# Interface edits in a minibinder against a RelE/ParE family toxin

## The target site

The target was a type II toxin-antitoxin system toxin of the RelE/ParE family, from Erwiniaceae; the binder was an 83-residue helical minibinder.

Target sequence: MTYKLTQPALRHLTAISEYTQKEWGPAQEENSMGQLQTIMELLGKNPKTGTPRDDVRPGLRAYPIGRHNIYFRTAPHGVNIIAVLHQSQDPQKHL

Starting binder sequence: MEEEEIEEELYELLLRYGLSRDDAEVIVDLARRMARRHGRRPPTLREVAREVERRLGGRFSNHPQVVPALLAILRALRALRRA

Predicted starting complex, target first:
């Protein structure tokens, strides 16, 4: 069981990485991205964790990490990571 | 740590993540070239992702271990710049 990223989710992660590097430097960038990777692996192994968000889209689930939310759906391989958004971003507007 | 050791560790880690030998060799060469081209600032993850996607396309961006692979490449790049 594993995770896969959509193209939008990959772009969200690279934007988070770039912002973190600019604000806090490369050490914090590596640490934050490593934490995101660890959680996405956990979601792939435990696809029904987190909170259902059918109010946003049927079958969507969310898992909070730091100041972000990981949005994902279950899949035969584990999960598909749909988006990684800042907590201030409305998922109904950004998905 | 010598440049050769850094490159070998990256290569083996990429194989562990499930990339082919050919793709891993392309990535190691890319890391070496990027380390030599960049000035004093380190590359960002976005810059690394763009370069790898340019070389490998969908084989890389759709890979289930794309995030750890990108982080491994970035860490190797930073180490190569210090070597």

Structures and outcomes alike were computed: every statement about binding below rests on modelled scores, not laboratory measurements.

The site combined a target strand (T2, Y3, K4, L5) with helices that offered apolar side chains (L10, L13, M33), acidic ones (E18, E29, E30, E41) and the polar Q37. In the starting design, the binder's helix 3 placed L45 against S17 and R46 against T14 and E18. P64, in a loop, lay on T2. Along helix 5, V66 met L5, V67 and P68 met Q37, L71 met M33, and R75 and R78 formed salt bridges with the target's glutamates.

## The 64-loop, helix 3 and helix 5

Step 1 was P64→S/R75→Y, one edit in the loop and one on helix 5. It was predicted to bind worse than the starting design, which stayed in place. P64 had rested on T2, and R75 had paired with E30. The model placed neither new side chain reliably, so the cause could not be assigned to either edit.

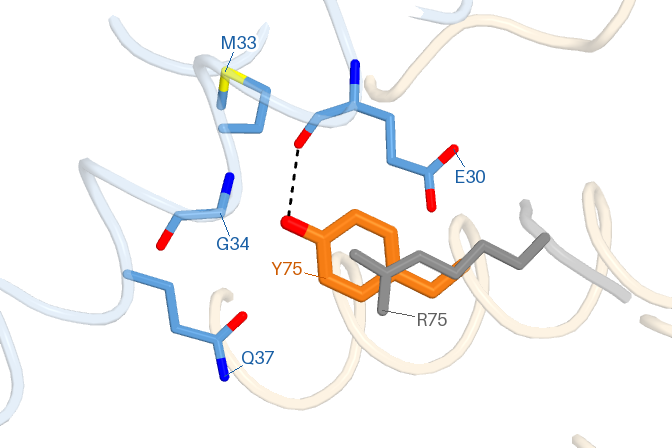
Close-up of R75→Y near target residues E30, M33, G34 and Q37, with the old side chain gray, the new one orange and the target blue. Each close-up shows one of several predicted models, with close polar atoms joined by dashes; the text goes by what most predictions agree on, which may be fewer bonds.

Step 2 combined L45→N on helix 3 with P68→A on helix 5. Predicted affinity decreased, and the edits were dropped. L45 had packed against S17 and P68 against Q37; neither replacement had a dependable position. Asparagine's polarity may have suited position 45 poorly, though P68→A could also have contributed.

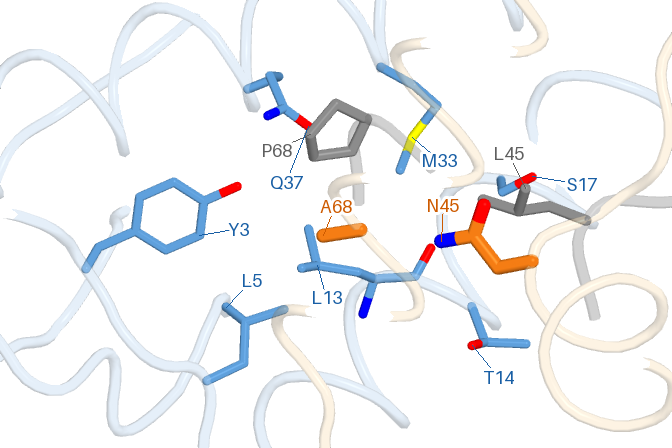
Close-up of L45→N and P68→A, with target residues including T14, S17, M33 and Q37.

## Helix 1 and helix 4

Step 3 was Y17→L on helix 1 with N62→E on helix 4. The pair was predicted to bind far better and became the best design so far. Position 17 had no steady target contact before or after. N62 had none either, but E62 packed against K4, and V67 gained contact with M33. Attraction between the glutamate and the lysine is a likely contributor.

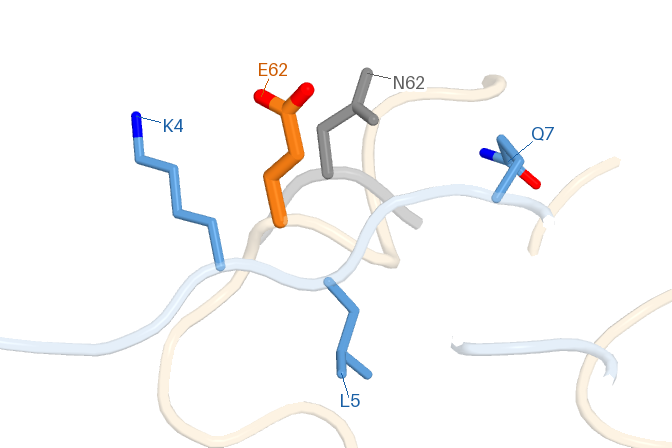
Close-up of N62→E, with target residues K4, L5 and Q7.

## Helices 3 and 5 on the target's helices

Step 4 made two edits on helix 5, L71→I/R78→M. It was predicted to be strongly damaging, and the best design so far was kept. L71 had packed on M33, whereas I71 only grazed Q37; R78 had bridged to E29, whereas M78 held no steady contact. Methionine has no charge to offer E29, but the whole binder also sat differently, so the two effects cannot be separated.

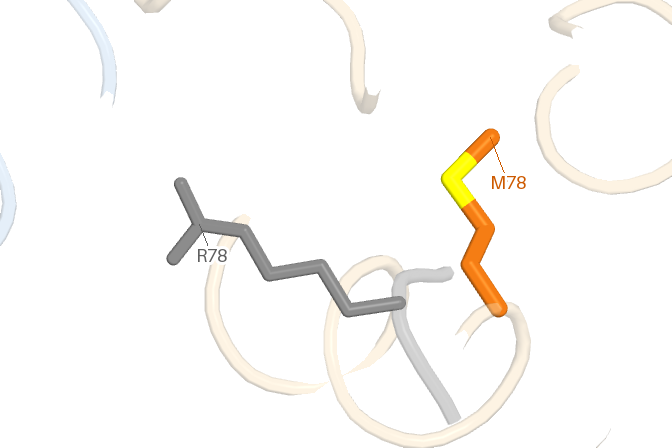
Close-up of R78→M, with the old binder laid onto the new pose and no target residue close enough to be drawn.

Step 5 was L45→D/E53→R, both on helix 3. Predicted affinity decreased sharply, and neither edit was retained. L45 had packed on T14 and S17, while E53 had only light contact with Q7. The variant had no trustworthy placement. As with asparagine, a polar side chain at 45 may have been unfavorable, but E53→R was not tested apart from it.

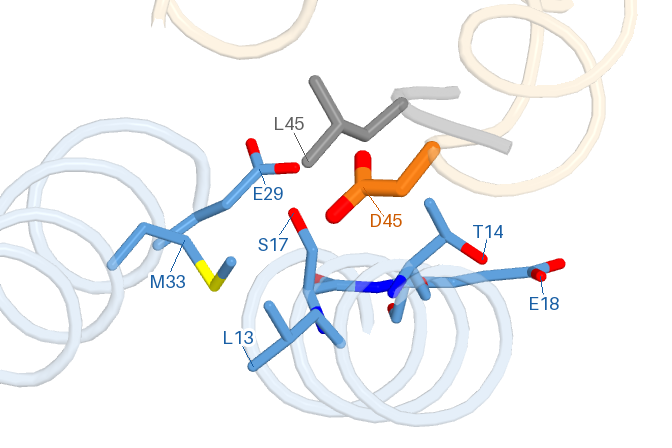
Close-up of L45→D, laid onto the earlier design's pose, with target residues including T14, S17 and E18.

Step 6 paired A49→E on helix 3 with E62→S on helix 4. It was predicted to be tolerated, with no clear change, and was not carried forward. E49 packed on L10 and T14, where A49 had only brushed T14. S62 gave up the contact with K4 for a slight one with Q7. V66 gained L10 while V67 lost M33. These gains and losses may have offset each other.

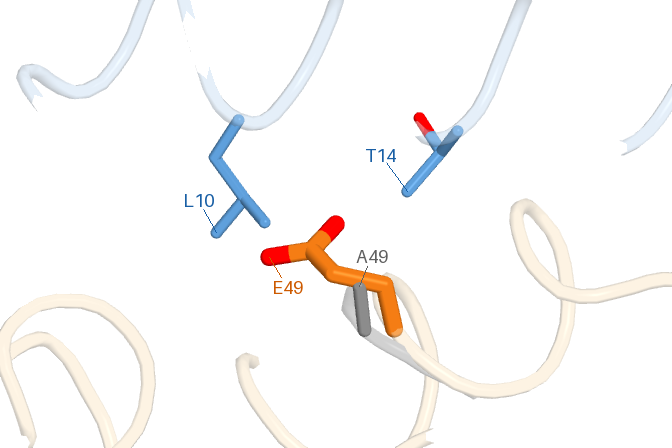
Close-up of A49→E, with target residues L10 and T14.

## Helix 5 and the loops beside it

Step 7 was L70→H/R75→W, both on helix 5. It was expected to reduce affinity greatly, so the best design so far stood. L70 had lightly touched L10, and R75 had packed on and bridged to E30. Neither new side chain could be placed with confidence. Histidine is more polar than leucine, a possible handicap beside L10, but the share owed to R75→W is unknown.

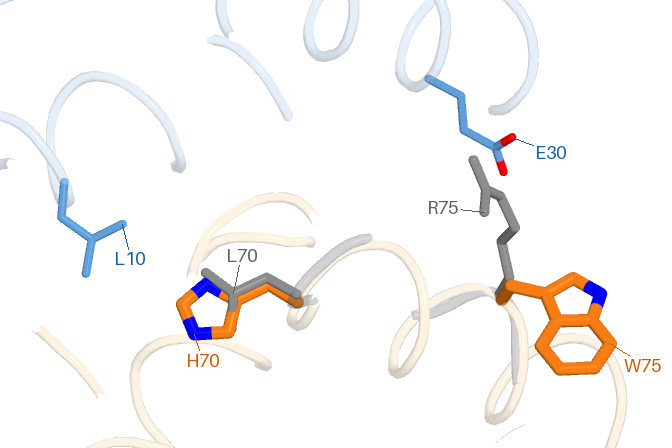
Close-up of R75→W and L70→H, laid onto the earlier design's pose, with target residues L10 and E30.

Step 8 replaced two prolines, P64→S in the loop and P68→Q on helix 5. The result was predicted to bind far worse and was set aside. P64 had made light contact with T2, Y3 and Q37, and P68 had packed on Q37. With no reliable pose for the variant, its contacts do not explain the loss.

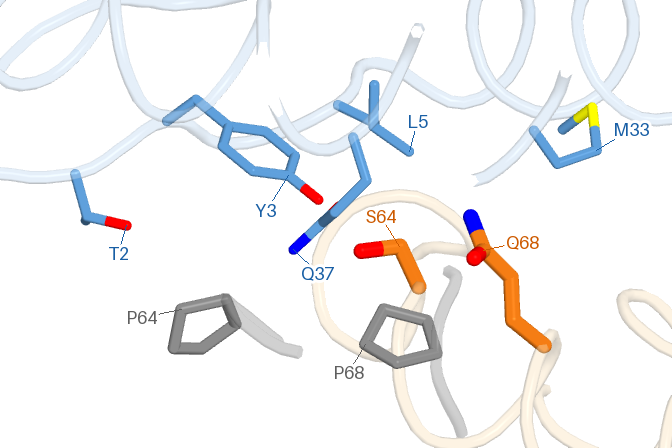
Close-up of P64→S and P68→Q, laid onto the earlier design's pose, with target residues including T2, Y3 and Q37.

Step 9 was L45→I on helix 3 with Q65→K in the loop. Predicted affinity increased, and both edits joined the best design so far. I45 kept T14 and S17 and added E18. Q65 had only skimmed Q37 and E41, while K65 formed a salt bridge with E41, a plausible gain from opposite charges. R46 and E53 also picked up contacts, although S61 lost its hydrogen bond to Q7.

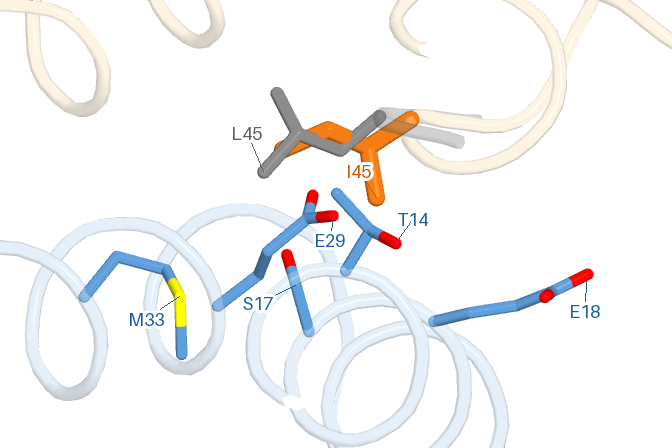
Close-up of L45→I, with target residues including T14, S17 and E18.

## Helix 3 and the strand-facing end of helix 4

Step 10 was I45→A/V48→M on helix 3 with S61→T on helix 4. Together they were predicted to be advantageous and were carried forward. A45 kept only E18, and position 48 had no steady target contact either way. T61 preserved the backbone pairing with L5 and packed on it, but lost its side-chain hydrogen bond to L5's backbone and its contacts with Q7 and L10. Elsewhere, E62 gained a salt bridge with K4 and V66 reached Y3, while R46 left E18 and came near the like-charged R11. The new charge pair may have helped; no single edit can be credited.

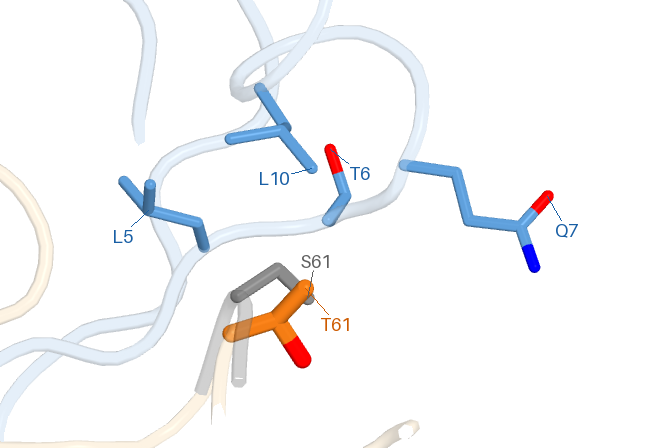
Close-up of S61→T, with target residues L5, T6, Q7 and L10.

## The length of helix 5 and its neighbors

Step 11 was E53→S on helix 3 with L71→R on helix 5. It was predicted to bind far worse, leaving the best design so far unchanged. S53 kept the hydrogen bond to Q7 but lost packing on Q7 and L10. R71 gained a salt bridge with E29 and still packed on E30 and M33. That attraction evidently did not compensate for the other changes, which included loss of the K65–E41 bridge and of V67's contact with M33.

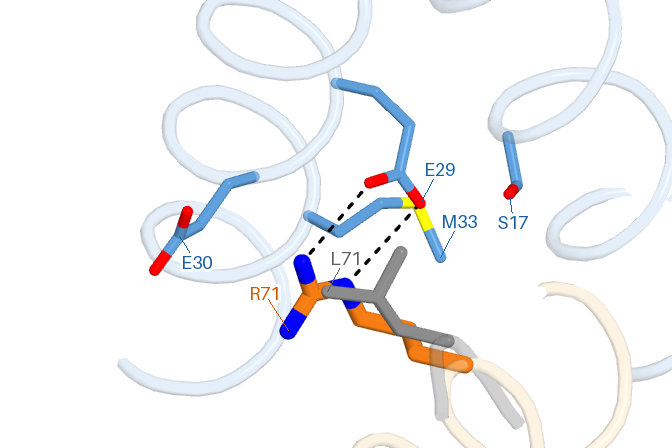
Close-up of L71→R, with target residues S17, E29, E30 and M33.

Step 12 made two edits on helix 5, P68→A/L70→I. Predicted affinity decreased, and they were discarded. A68 exchanged packing on Q37 for a backbone hydrogen bond to it. I70 kept L10, L13 and T14 and added M33, but V67 lost Y3 and L71 lost M33. Those neighboring losses may matter more than the local changes.

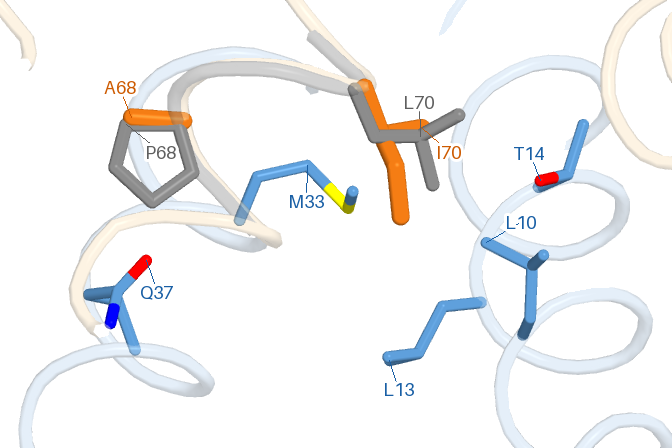
Close-up of L70→I and P68→A, with target residues including L10, L13, T14, M33 and Q37.

Step 13 introduced two prolines, E62→P on helix 4 and V67→P on helix 5. The pair was predicted to be severely damaging and was rejected. E62 had packed on and bridged to K4; V67 had covered Y3, M33 and Q37. Proline cannot supply the charge for K4, but the unreliable pose leaves the main cause open.

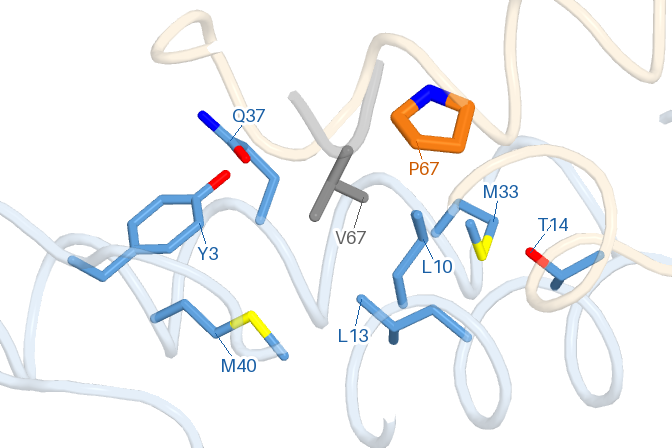
Close-up of V67→P, laid onto the earlier design's pose, with target residues including Y3, M33 and Q37.

Step 14 was E53→L on helix 3 with V67→L/L70→F on helix 5. It was expected to reduce affinity, and the best design so far remained. L53 kept its packing but lost the hydrogen bond to Q7. L67 traded Y3 and M33 for L13 and L36, while F70 traded L13 for S17 and M33. R46 gained a salt bridge with E18, but E62 lost the one with K4. The larger side chains at 67 and 70 may have displaced better-fitting neighbors.

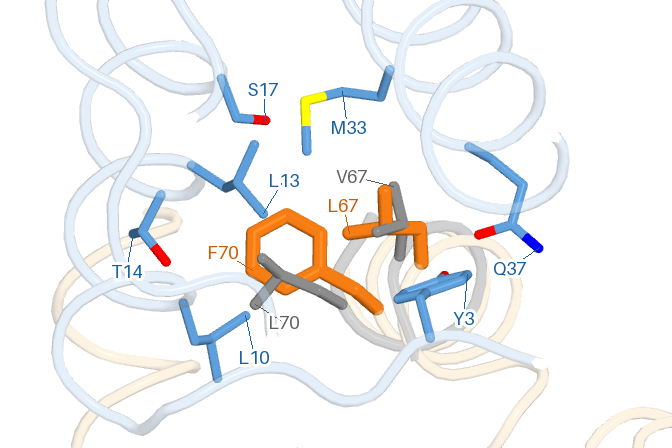
Close-up of V67→L and L70→F, with target residues including Y3, L10, L13, M33 and Q37.

Step 15 was R75→L/R82→T, both on helix 5. It was predicted to bind far worse and was not kept. R75's salt bridge with E30 gave way to a faint touch on E29, and R82's slight contact with Q21 disappeared. The binder also shifted, so the damage cannot be pinned on one lost contact.

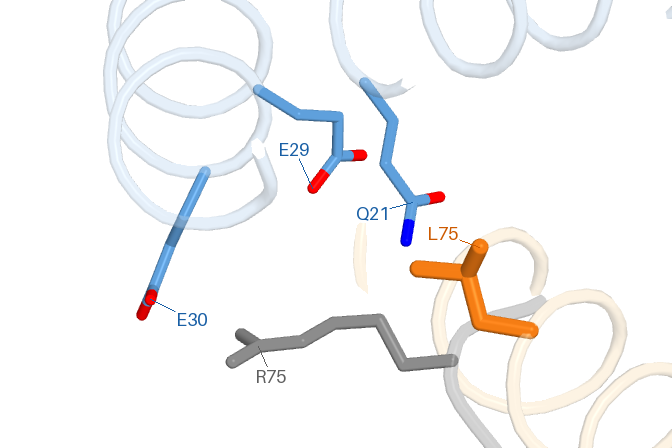
Close-up of R75→L, with target residues Q21, E29 and E30.

Step 16 combined A49→K on helix 3 with R75→N on helix 5. Predicted affinity decreased greatly, and the earlier design held. A49 had packed on T14 and R75 had bridged to E30. The variant's placement was too uncertain for its contacts to explain the result.

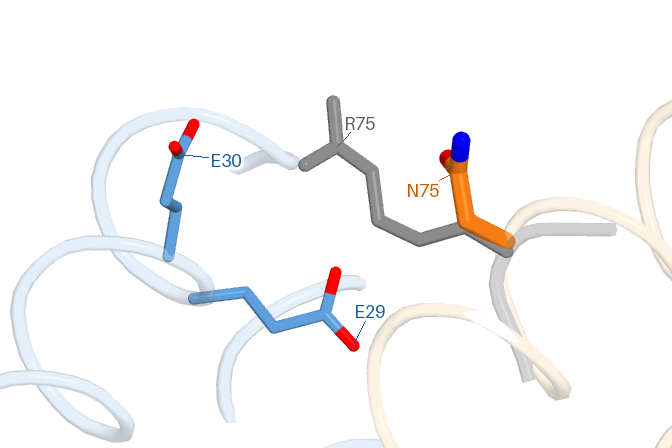
Close-up of R75→N, laid onto the earlier design's pose, with target residues E29 and E30.

Step 17 was E53→Y on helix 3 with R75→E on helix 5. It was predicted to be tolerated, about level with the best design so far, and was not adopted. Y53 kept packing on Q7 but lost the hydrogen bond and L10; E75 had no steady contact. K65 lost E41 and V67 lost Y3, while T61 gained L10. The contacts do not explain why these losses cost so little, and they show that losing the R75–E30 bridge need not be ruinous in every context.

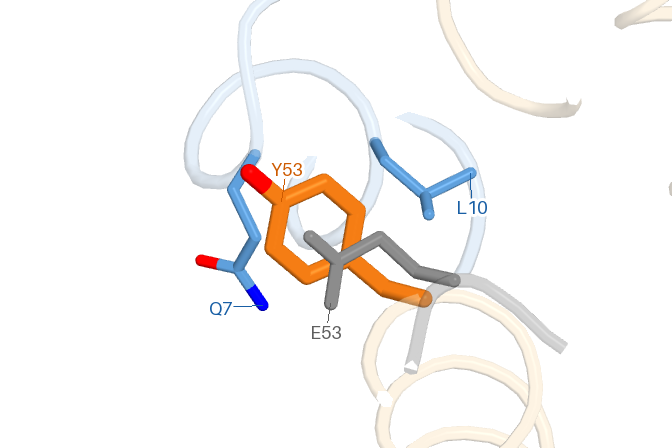
Close-up of E53→Y, with target residues Q7 and L10.

## The final complex

The overall best was the design from step 10, predicted to bind far better than the start. It carried Y17→L, L45→A, V48→M, S61→T, N62→E and Q65→K.

Final binder sequence: MEEEEIEEELYELLLRLGLSRDDAEVIVDLARRMARRHGRRPPTAREMAREVERRLGGRFTEHPKVVPALLAILRALRALRRA

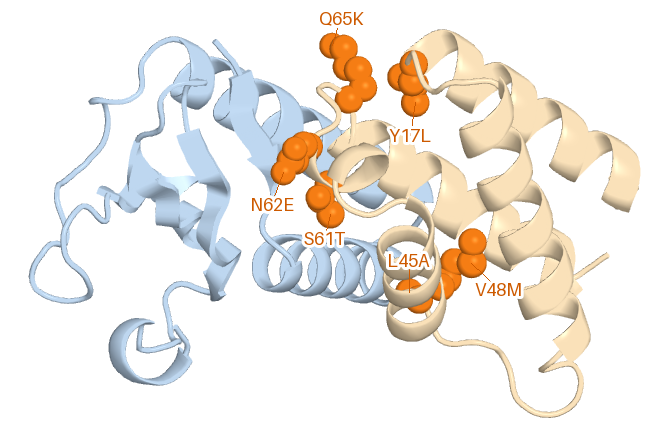
The whole final complex, with the target pale blue, the binder pale orange and the side chains that differ from the start shown as orange spheres.

## What this target wants from a binder

The predictions favor an apolar strip on helix 5: V66 and V67 toward Y3, L5, M33 and Q37, then L70 and L71 over L10, L13, T14 and M33. Every edit at 67, 70 or 71 came with a predicted loss, even conservative ones, though always alongside another edit. P64 and P68 also look worth keeping, with the same doubt.

Charge should complement the target. An acidic residue at 62 suits K4, a lysine at 65 can pair with E41, and R78 can reach E18 and E29. Arginine is the safer choice at 75, facing E30: tyrosine, tryptophan, leucine and asparagine all accompanied losses, but glutamate was tolerated together with E53→Y.

On helix 3, position 45 favors a modest apolar side chain; asparagine and aspartate appeared only in weaker designs. Position 53 is less clear, since tyrosine was tolerated while arginine, serine and leucine arrived in losing combinations. The predictions advise against polar or charged replacements within the apolar strip, and against assuming that one new salt bridge will repay lost packing.